# A nanobody against an ATP synthase delta/epsilon protein

The target is a Clostridia protein containing the ATP synthase F1 delta/epsilon subunit N-terminal domain.

Target sequence: MANMQLTIVTPSGLEYDGEAEFVRVRATTGDVAILPKHIDYAAALGRGRAKIVADGKPREADIDGGMLIVSQDKVEILTSNFLWTE

Starting nanobody, numbered sequentially along the chain: QVQLVESGGGLVQAGGSLRLSCAASGSVSSIITMGWYRQAPGKQRELVAAITSSGRTIYADSVKGRFTISRDNAKNTVYLQMNSLKPGDTAVYYCNLYQRRGGRIEDYWGQGTQVTVSS

Predicted structure:
């Protein structure tokens, strides 16, 4: 499996639903990068710039708060404060 | 609508213990996480602990080894056992719930419960 399945969910709906090869977010403990075959993991999100790479193309977004949940190549970002910055 | 009710706060001497409870009621759906945040005067609200629907736990570094989060799925209730309390743990503790409804999330917050740790 070369990719992860990423969902970014807000009160408005899905901001992203697709494959990703790299996800970096600002957790409350510091920046966290998620790659394929990452172990199960969960973290609270702080305020920061996220980076998502899919199909070789980077996108960035601002996130303030929420949760990151990683299980079996599925990555879920839950946040009420999300804005694409690209 | 979901209502979150916290209980168990109070005044305690340093080294002591408290157990917080938070019960969710109302239109509870597919819960993703429940947990605890705290805010001391003049500081930003910070995560203390959270637990996912699968039972995976998250702790702030400052409370690891002293606090334990747990939940009762049948009662939609989360607990925070706080041991070896320090004056720096003094804050208002807020319960938080993320749930899924349709293709969206909802986040709910309790009104908060005061924890005061005297030296």
């Amino acid at each position: 499996m070369a990719n992860m399945q990423l969902t970014i969910v807000t009160p408005s709906g899905l901001e992203y639903d697709g494959e990703a090869e790299f996800v970096r977010v600002r957790a409350t403990t510091g920046d966290v990068a998620i790659l394929p075959k990452h172990i199960d993991y969960a973290a609270a999100l702080g305020r920061g710039r996220a980076k998502i790479v899919a199909d070789g193309k980077p996108r960035e977004a601002d996130i303030d708060g929420g949760m990151l949940i990683v299980s079996q190549d599925k990555v879920e970002i839950l946040t009420s404060n999300f804005l694409w910055t690209e | 609508q979901v209502q979150l009710v916290e209980s168990g706060g109070g005044l305690v001497q340093a080294g002591g213990s408290l157990r917080l409870s938070c019960a969710a009621s109302g239109s509870v759906s597919s819960i993703i996480t429940m947990g605890w945040y705290r805010q001391a005067p003049g500081k930003q609200r910070e995560l203390v602990a959270a637990i996912t629907s699968s039972g995976r736990t998250i702790y702030a570094d400052s409370v690891k080894g002293r606090f334990t989060i747990s939940r009762d799925n049948a009662k939609n209730t989360v607990y925070l056992q706080m041991n070896s309390l320090k004056p720096g743990d003094t804050a208002v503790y807020y319960c938080n719930l993320y749930q899924r409804r349709g293709g969206r999330i909802e986040d709910y917050w309790g009104q908060g419960t005061q924890v005061t740790v005297s030296s």

All structures and binding outcomes here are computed rather than measured.

## Around the target's Met67

The first candidate swaps binder alanine 50 to phenylalanine and aspartate 107 to serine. Ala50, in CDR2, grazes the target's Met67, and Asp107, in CDR3, hydrogen-bonds to its Ser80. Once this variant is considered, binding is expected to decrease relative to the starting design. No reliable pose emerges; crowding by the ring or loss of the hydrogen bond could be responsible.

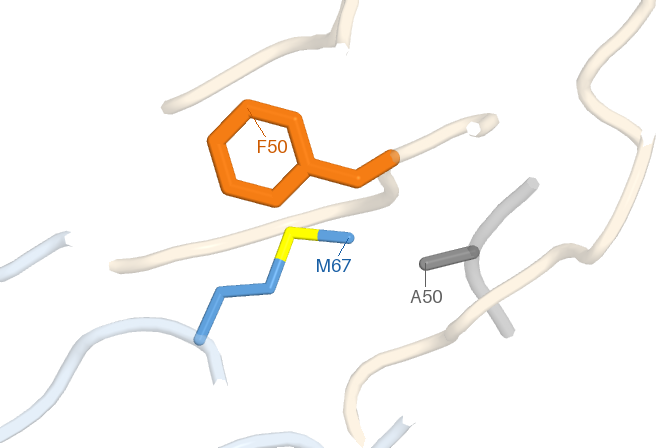
Alanine 50 to phenylalanine near target Met67, with the old side chain gray, the new one orange and target residues blue. Dashes in these pictures mark polar contacts in a single prediction; a bond that most other predictions lack is treated as absent in the text.

Next come tyrosine 98 to leucine and arginine 100 to lysine, both in CDR3. Tyr98 rests against the target's Gly66 and Met67, while Arg100 forms a salt bridge with its Glu76. When these swaps are introduced, predicted binding is greatly weakened. The placement is uncertain. Lysine keeps the charge, so the missing ring or guanidinium group may matter.

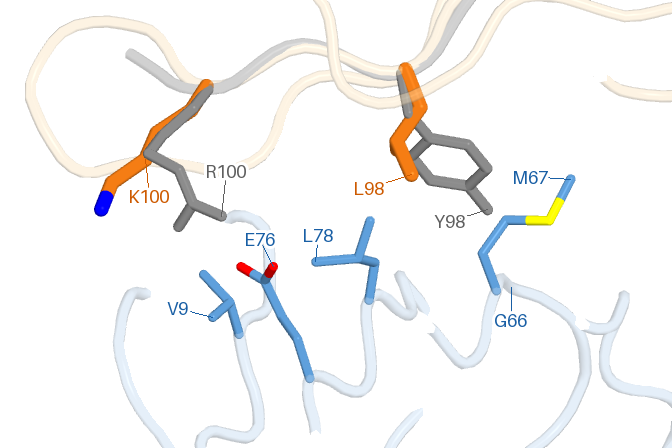
Tyrosine 98 to leucine and arginine 100 to lysine, overlaid on the earlier pose near target Gly66, Met67 and Glu76.

Isoleucine 58 to leucine accompanies tyrosine 98 to arginine. Ile58, in CDR2, covers the target's Ala42 and Ala43, and Tyr98 meets its Gly66 and Met67. Predicted binding is far down against the running best, still the starting design. The complex is poorly defined, perhaps because altered branching and a new charge disturb nonpolar contacts.

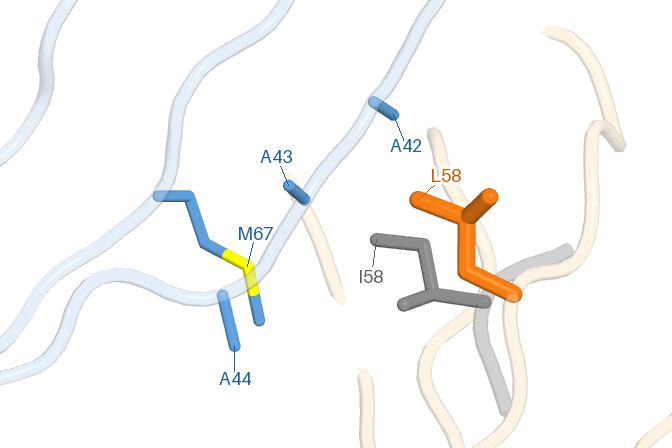
Isoleucine 58 to leucine, overlaid on the earlier pose near target Ala42, Ala43 and Ala44.

This candidate swaps threonine 33 to lysine and glycine 103 to histidine. Thr33, in CDR1, brushes the target's Met67 and Ile69; Gly103, in CDR3, skims its Val9, Gly13 and Leu14. Binding is expected to decrease sharply relative to the running best. No dependable arrangement appears. A long, charged lysine plausibly suits these greasy neighbors poorly.

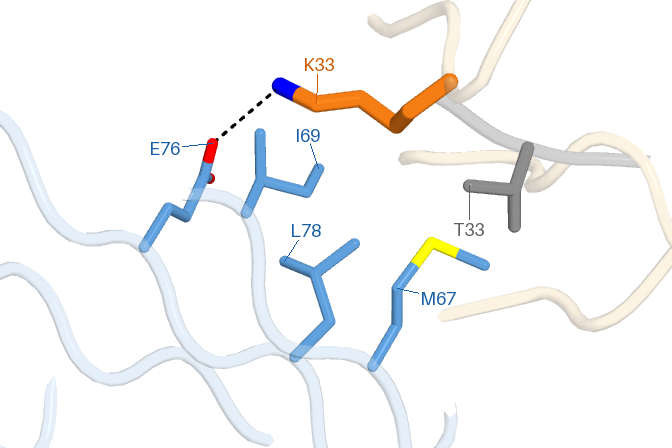
Threonine 33 to lysine near target Met67 and Ile69.

Tyrosine 98 to threonine is paired with glycine 103 to leucine, changing the contact with target Gly66 and Met67 and the faint one around target Val9. With both introduced, modelled binding is weakened. The pose is unresolved. Threonine offers less surface than tyrosine, and replacing glycine may restrict the loop.

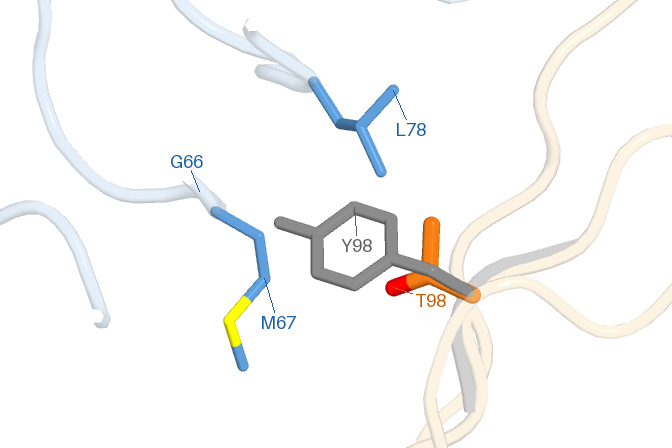
Tyrosine 98 to threonine, overlaid on the earlier pose near target Gly66, Met67 and Leu78.

## The target's Val9 and Glu76

The next swaps are threonine 33 to alanine and isoleucine 105 to arginine. Thr33 lies at the fringe of target Met67 and Ile69. Ile105, in CDR3, contacts target Val9, Thr10, Pro11, Leu78 and Thr79, with a backbone-to-backbone hydrogen bond to Thr10. Predicted binding is up, and this candidate becomes the running best.

The pose shifts. Ala33 keeps the same light contacts, while Arg105 hydrogen-bonds to target Thr7 and forms a salt bridge with target Glu76. Binder Ile32 moves from the target's Leu78 to its Glu76, Thr52 gains its Ile69, and Tyr98 leaves its Met67. Binder Arg56 trades a salt bridge with target Asp40 for a hydrogen bond to that residue's backbone. The new charge pairing may favor this arrangement, though neither swap is tested alone.

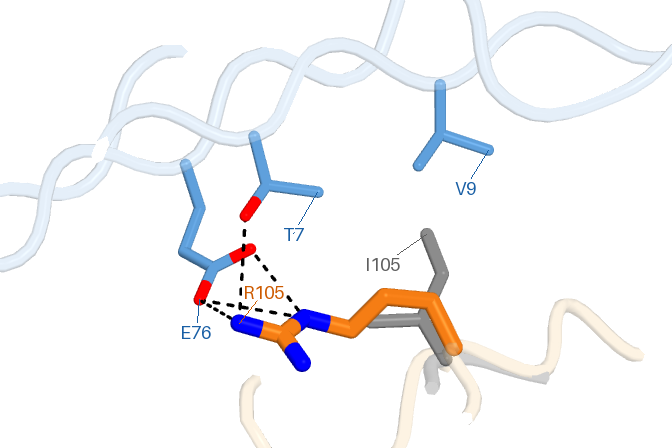
Isoleucine 105 to arginine near target Thr7, Val9 and Glu76, with the old binder laid onto the new pose.

Isoleucine 58 to valine comes with tyrosine 98 to phenylalanine. Ile58 now spans target Ala42, Ala43, Ala44 and Met67. Tyr98 lies against target Val9, Glu76 and Leu78 and hydrogen-bonds to Glu76. Binding is expected to fall steeply relative to the running best. No trustworthy pose results. Both changes are small, suggesting that isoleucine's extra carbon, tyrosine's hydroxyl or both are important.

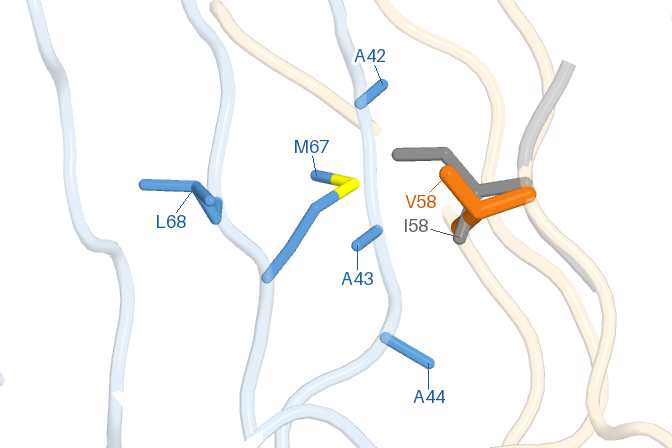
Isoleucine 58 to valine near target Ala42, Ala43, Ala44 and Met67.

## The target's Asp40 strand and Leu78

This candidate swaps arginine 56 to isoleucine and asparagine 96 to tyrosine. Arg56, in CDR2, lies along target Asp40 and Tyr41, bonding to the Asp40 backbone. Asn96, at the base of CDR3, only grazes target Met67. When the pair is introduced, predicted binding is greatly improved, and both swaps join the running best.

Ile56 covers target Asp40, Tyr41 and Ala42, Tyr96 reaches target Met67 and Leu78, and the binder's framework Tyr37 gains contact with Met67. Fuller burial of nonpolar surface is a likely reason, although the credit cannot be divided between the swaps.

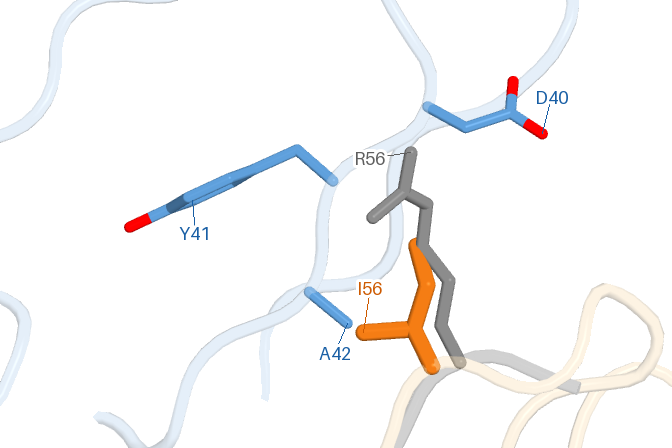
Arginine 56 to isoleucine near target Asp40, Tyr41 and Ala42.

## CDR3 and its neighbors

Arginine 100 to glutamate is combined with arginine 105 to tyrosine. Arg100 now lies against target Lys74, and Arg105 holds its salt bridge with target Glu76. Predicted binding is far down against the running best. Glu100 hardly reaches Lys74 despite their opposite charges, and Tyr105 rests on target Thr7. Losing the salt bridge probably contributes.

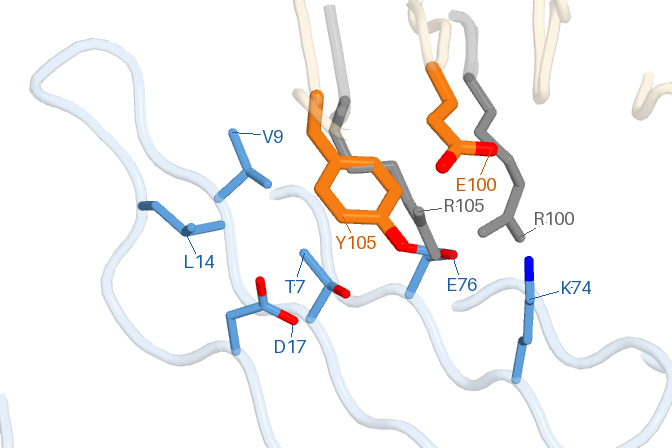
Arginine 105 to tyrosine and arginine 100 to glutamate near target Thr7, Lys74 and Glu76.

Next are serine 54 to tyrosine and tyrosine 98 to glutamate. Ser54, in CDR2, brushes target Asp40, while Tyr98 contacts target Val9, Glu76 and Leu78. Once this variant is considered, binding is expected to decrease substantially. Its placement is unreliable. Glutamate removes the ring and would likely repel the Glu76 that tyrosine bonds to.

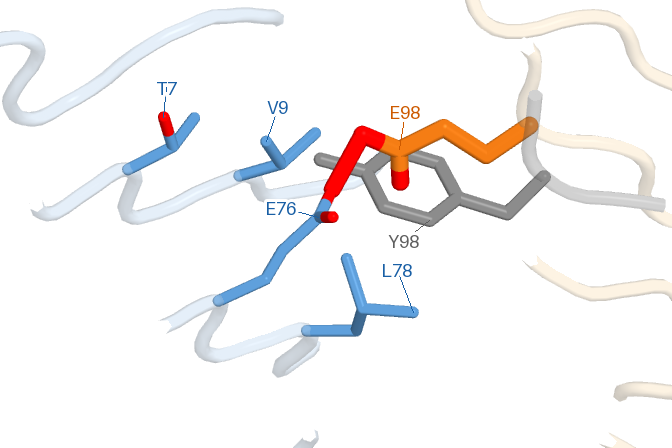
Tyrosine 98 to glutamate near target Val9, Glu76 and Leu78.

Arginine 105 to histidine joins aspartate 107 to valine. Arg105 pairs with target Glu76, and Asp107 now just skims target Val9. With these in the running best, modelled binding is much weakened. His105 hydrogen-bonds to target Thr7 and Glu76, and Val107 stays peripheral. Hydrogen bonds from a mostly neutral histidine may not replace a salt bridge.

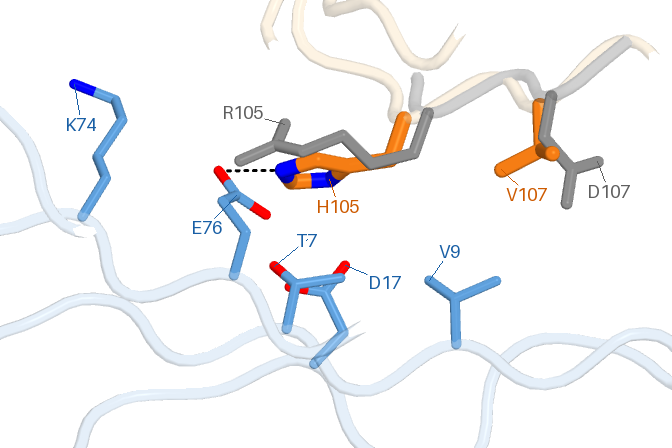
Arginine 105 to histidine and aspartate 107 to valine near target Thr7, Val9 and Glu76.

This candidate swaps alanine 50 to valine and isoleucine 56 to valine. Ala50 sits against target Met67, and Ile56 against target Asp40, Tyr41 and Ala42. Predicted binding is sharply down. Both valines keep those partners, and binder Ser54 and Arg105 gain contacts with target Asp40 and Val9, respectively. However, binder Tyr37 loses Met67 and Tyr98 loses Val9, so extra bulk at 50 may unsettle the surrounding fit.

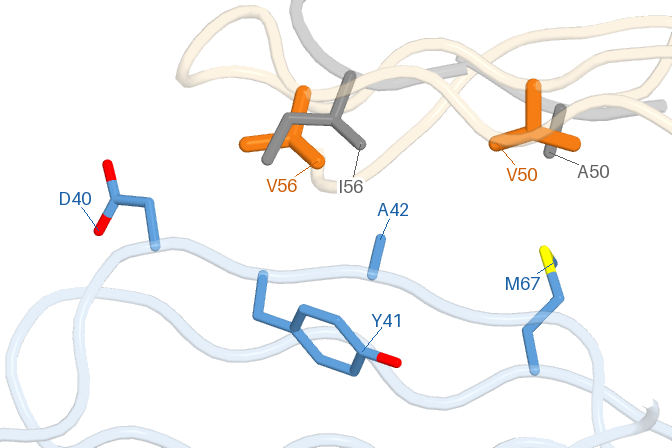
Isoleucine 56 to valine and alanine 50 to valine near target Asp40, Tyr41, Ala42 and Met67.

Arginine 100 to tyrosine and aspartate 107 to phenylalanine replace a contact with target Lys74 and a marginal one with target Val9. Binding is expected to decrease greatly relative to the running best. Tyr100 finds no lasting partner. Phe107 meets target Leu78 while binder Tyr96 loses it, suggesting that the rings compete for one surface.

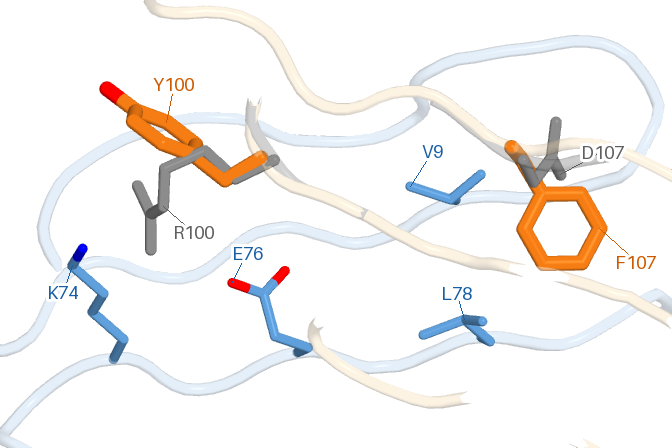
Arginine 100 to tyrosine and aspartate 107 to phenylalanine near target Val9, Lys74 and Leu78.

Tyrosine 98 to tryptophan accompanies arginine 105 to glutamine. Both original residues engage target Glu76, through a hydrogen bond and a salt bridge, respectively. When these swaps are introduced, predicted binding is severely weakened. The pose is indeterminate, plausibly because the hydroxyl and the positive charge serving Glu76 disappear together.

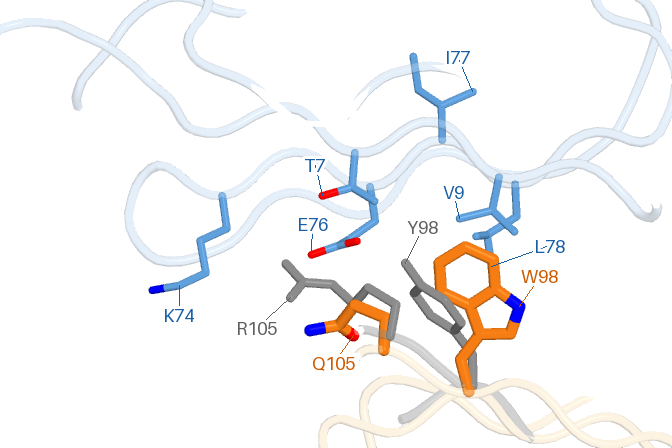
Tyrosine 98 to tryptophan and arginine 105 to glutamine, overlaid on the earlier pose near target Val9, Glu76 and Leu78.

## CDR2 and the target's alanine patch

The swaps here are serine 54 to aspartate and isoleucine 58 to leucine. Ser54 lightly meets target Asp40, and Ile58 covers target Ala42 through Ala44 and Met67. Predicted binding is far down against the running best. No convincing complex forms. Aspartate may repel Asp40, and leucine may fit the alanines less closely.

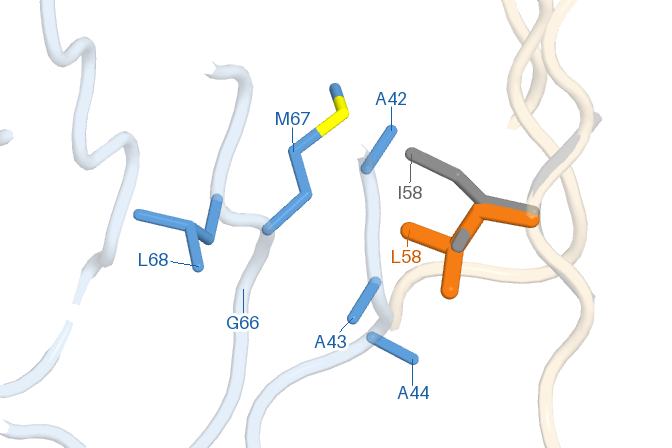
Isoleucine 58 to leucine, overlaid on the earlier pose near target Ala42, Ala43, Ala44 and Met67.

Threonine 52 to isoleucine is paired with isoleucine 56 to phenylalanine. Thr52, in CDR2, touches target Ile69, and Ile56 lies along target Asp40, Tyr41 and Ala42. Once this variant is considered, binding is expected to decrease markedly. Both new side chains keep the same partners, so the contacts do not explain the drop.

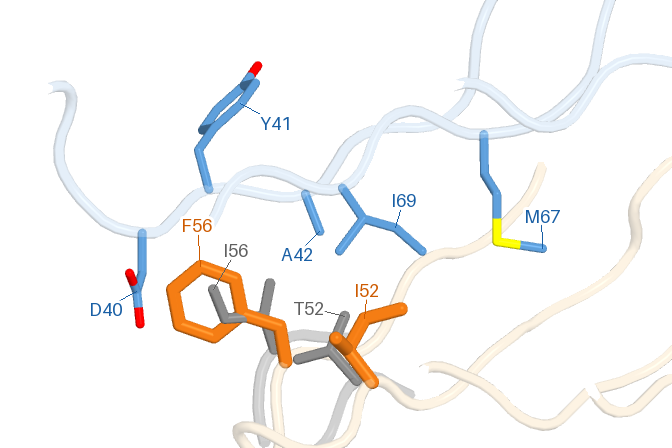
Isoleucine 56 to phenylalanine and threonine 52 to isoleucine near target Asp40, Tyr41, Ala42 and Ile69.

Isoleucine 32 to tyrosine comes with isoleucine 58 to asparagine. Ile32, in CDR1, rests against target Ile69 and Glu76, and Ile58 against the target's alanines and Met67. With both introduced, modelled binding is greatly weakened. The binder cannot be placed reliably. Tyrosine may be too bulky, and asparagine too polar for its patch.

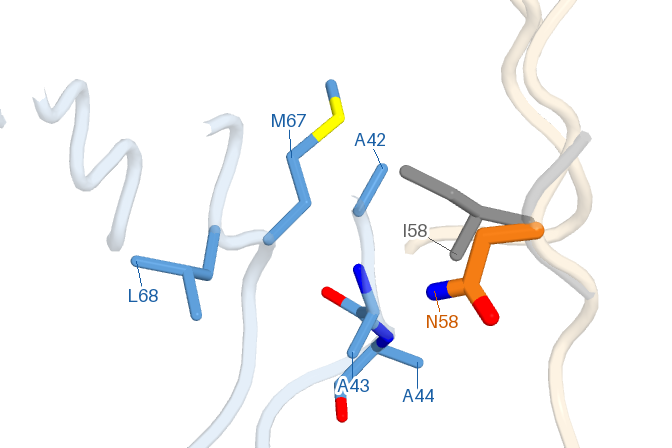
Isoleucine 58 to asparagine, overlaid on the earlier pose near target Ala42, Ala43, Ala44 and Met67.

## What this target wants

The best design overall carries threonine 33 to alanine, arginine 56 to isoleucine, asparagine 96 to tyrosine and isoleucine 105 to arginine. It is predicted to bind far better than the starting design, and its interface is modelled with confidence.

Final sequence: QVQLVESGGGLVQAGGSLRLSCAASGSVSSIIAMGWYRQAPGKQRELVAAITSSGITIYADSVKGRFTISRDNAKNTVYLQMNSLKPGDTAVYYCYLYQRRGGRREDYWGQGTQVTVSS

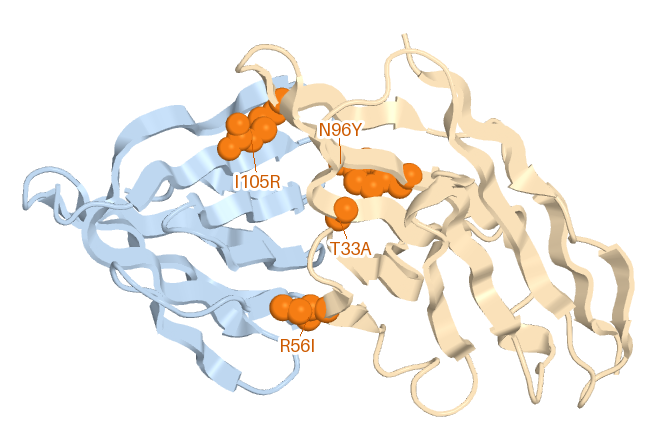
The final complex, with the target pale blue, the binder pale orange and side chains that differ from the start as orange spheres.

The predictions favor close nonpolar coverage of the target's Met67 and its strand from Tyr41 to Ala44. The binder supplies this with isoleucines at 56 and 58, a small alanine at 50, framework Tyr37 and Leu47, and a tyrosine at 96 that also reaches target Leu78. Binder Ile32 and Thr52 cover target Ile69.

At the target's Glu76, the predictions favor a hydrogen bond from binder Tyr98 and a salt bridge from Arg105, with Arg100 nearby against target Lys74. They disfavor replacing Tyr98, Ile58 or either arginine, even with similar residues, as well as enlarging position 50, adding a ring at 107 or placing acids beside target Asp40 and Glu76. Every candidate changes two residues, so these preferences for individual positions remain inferences.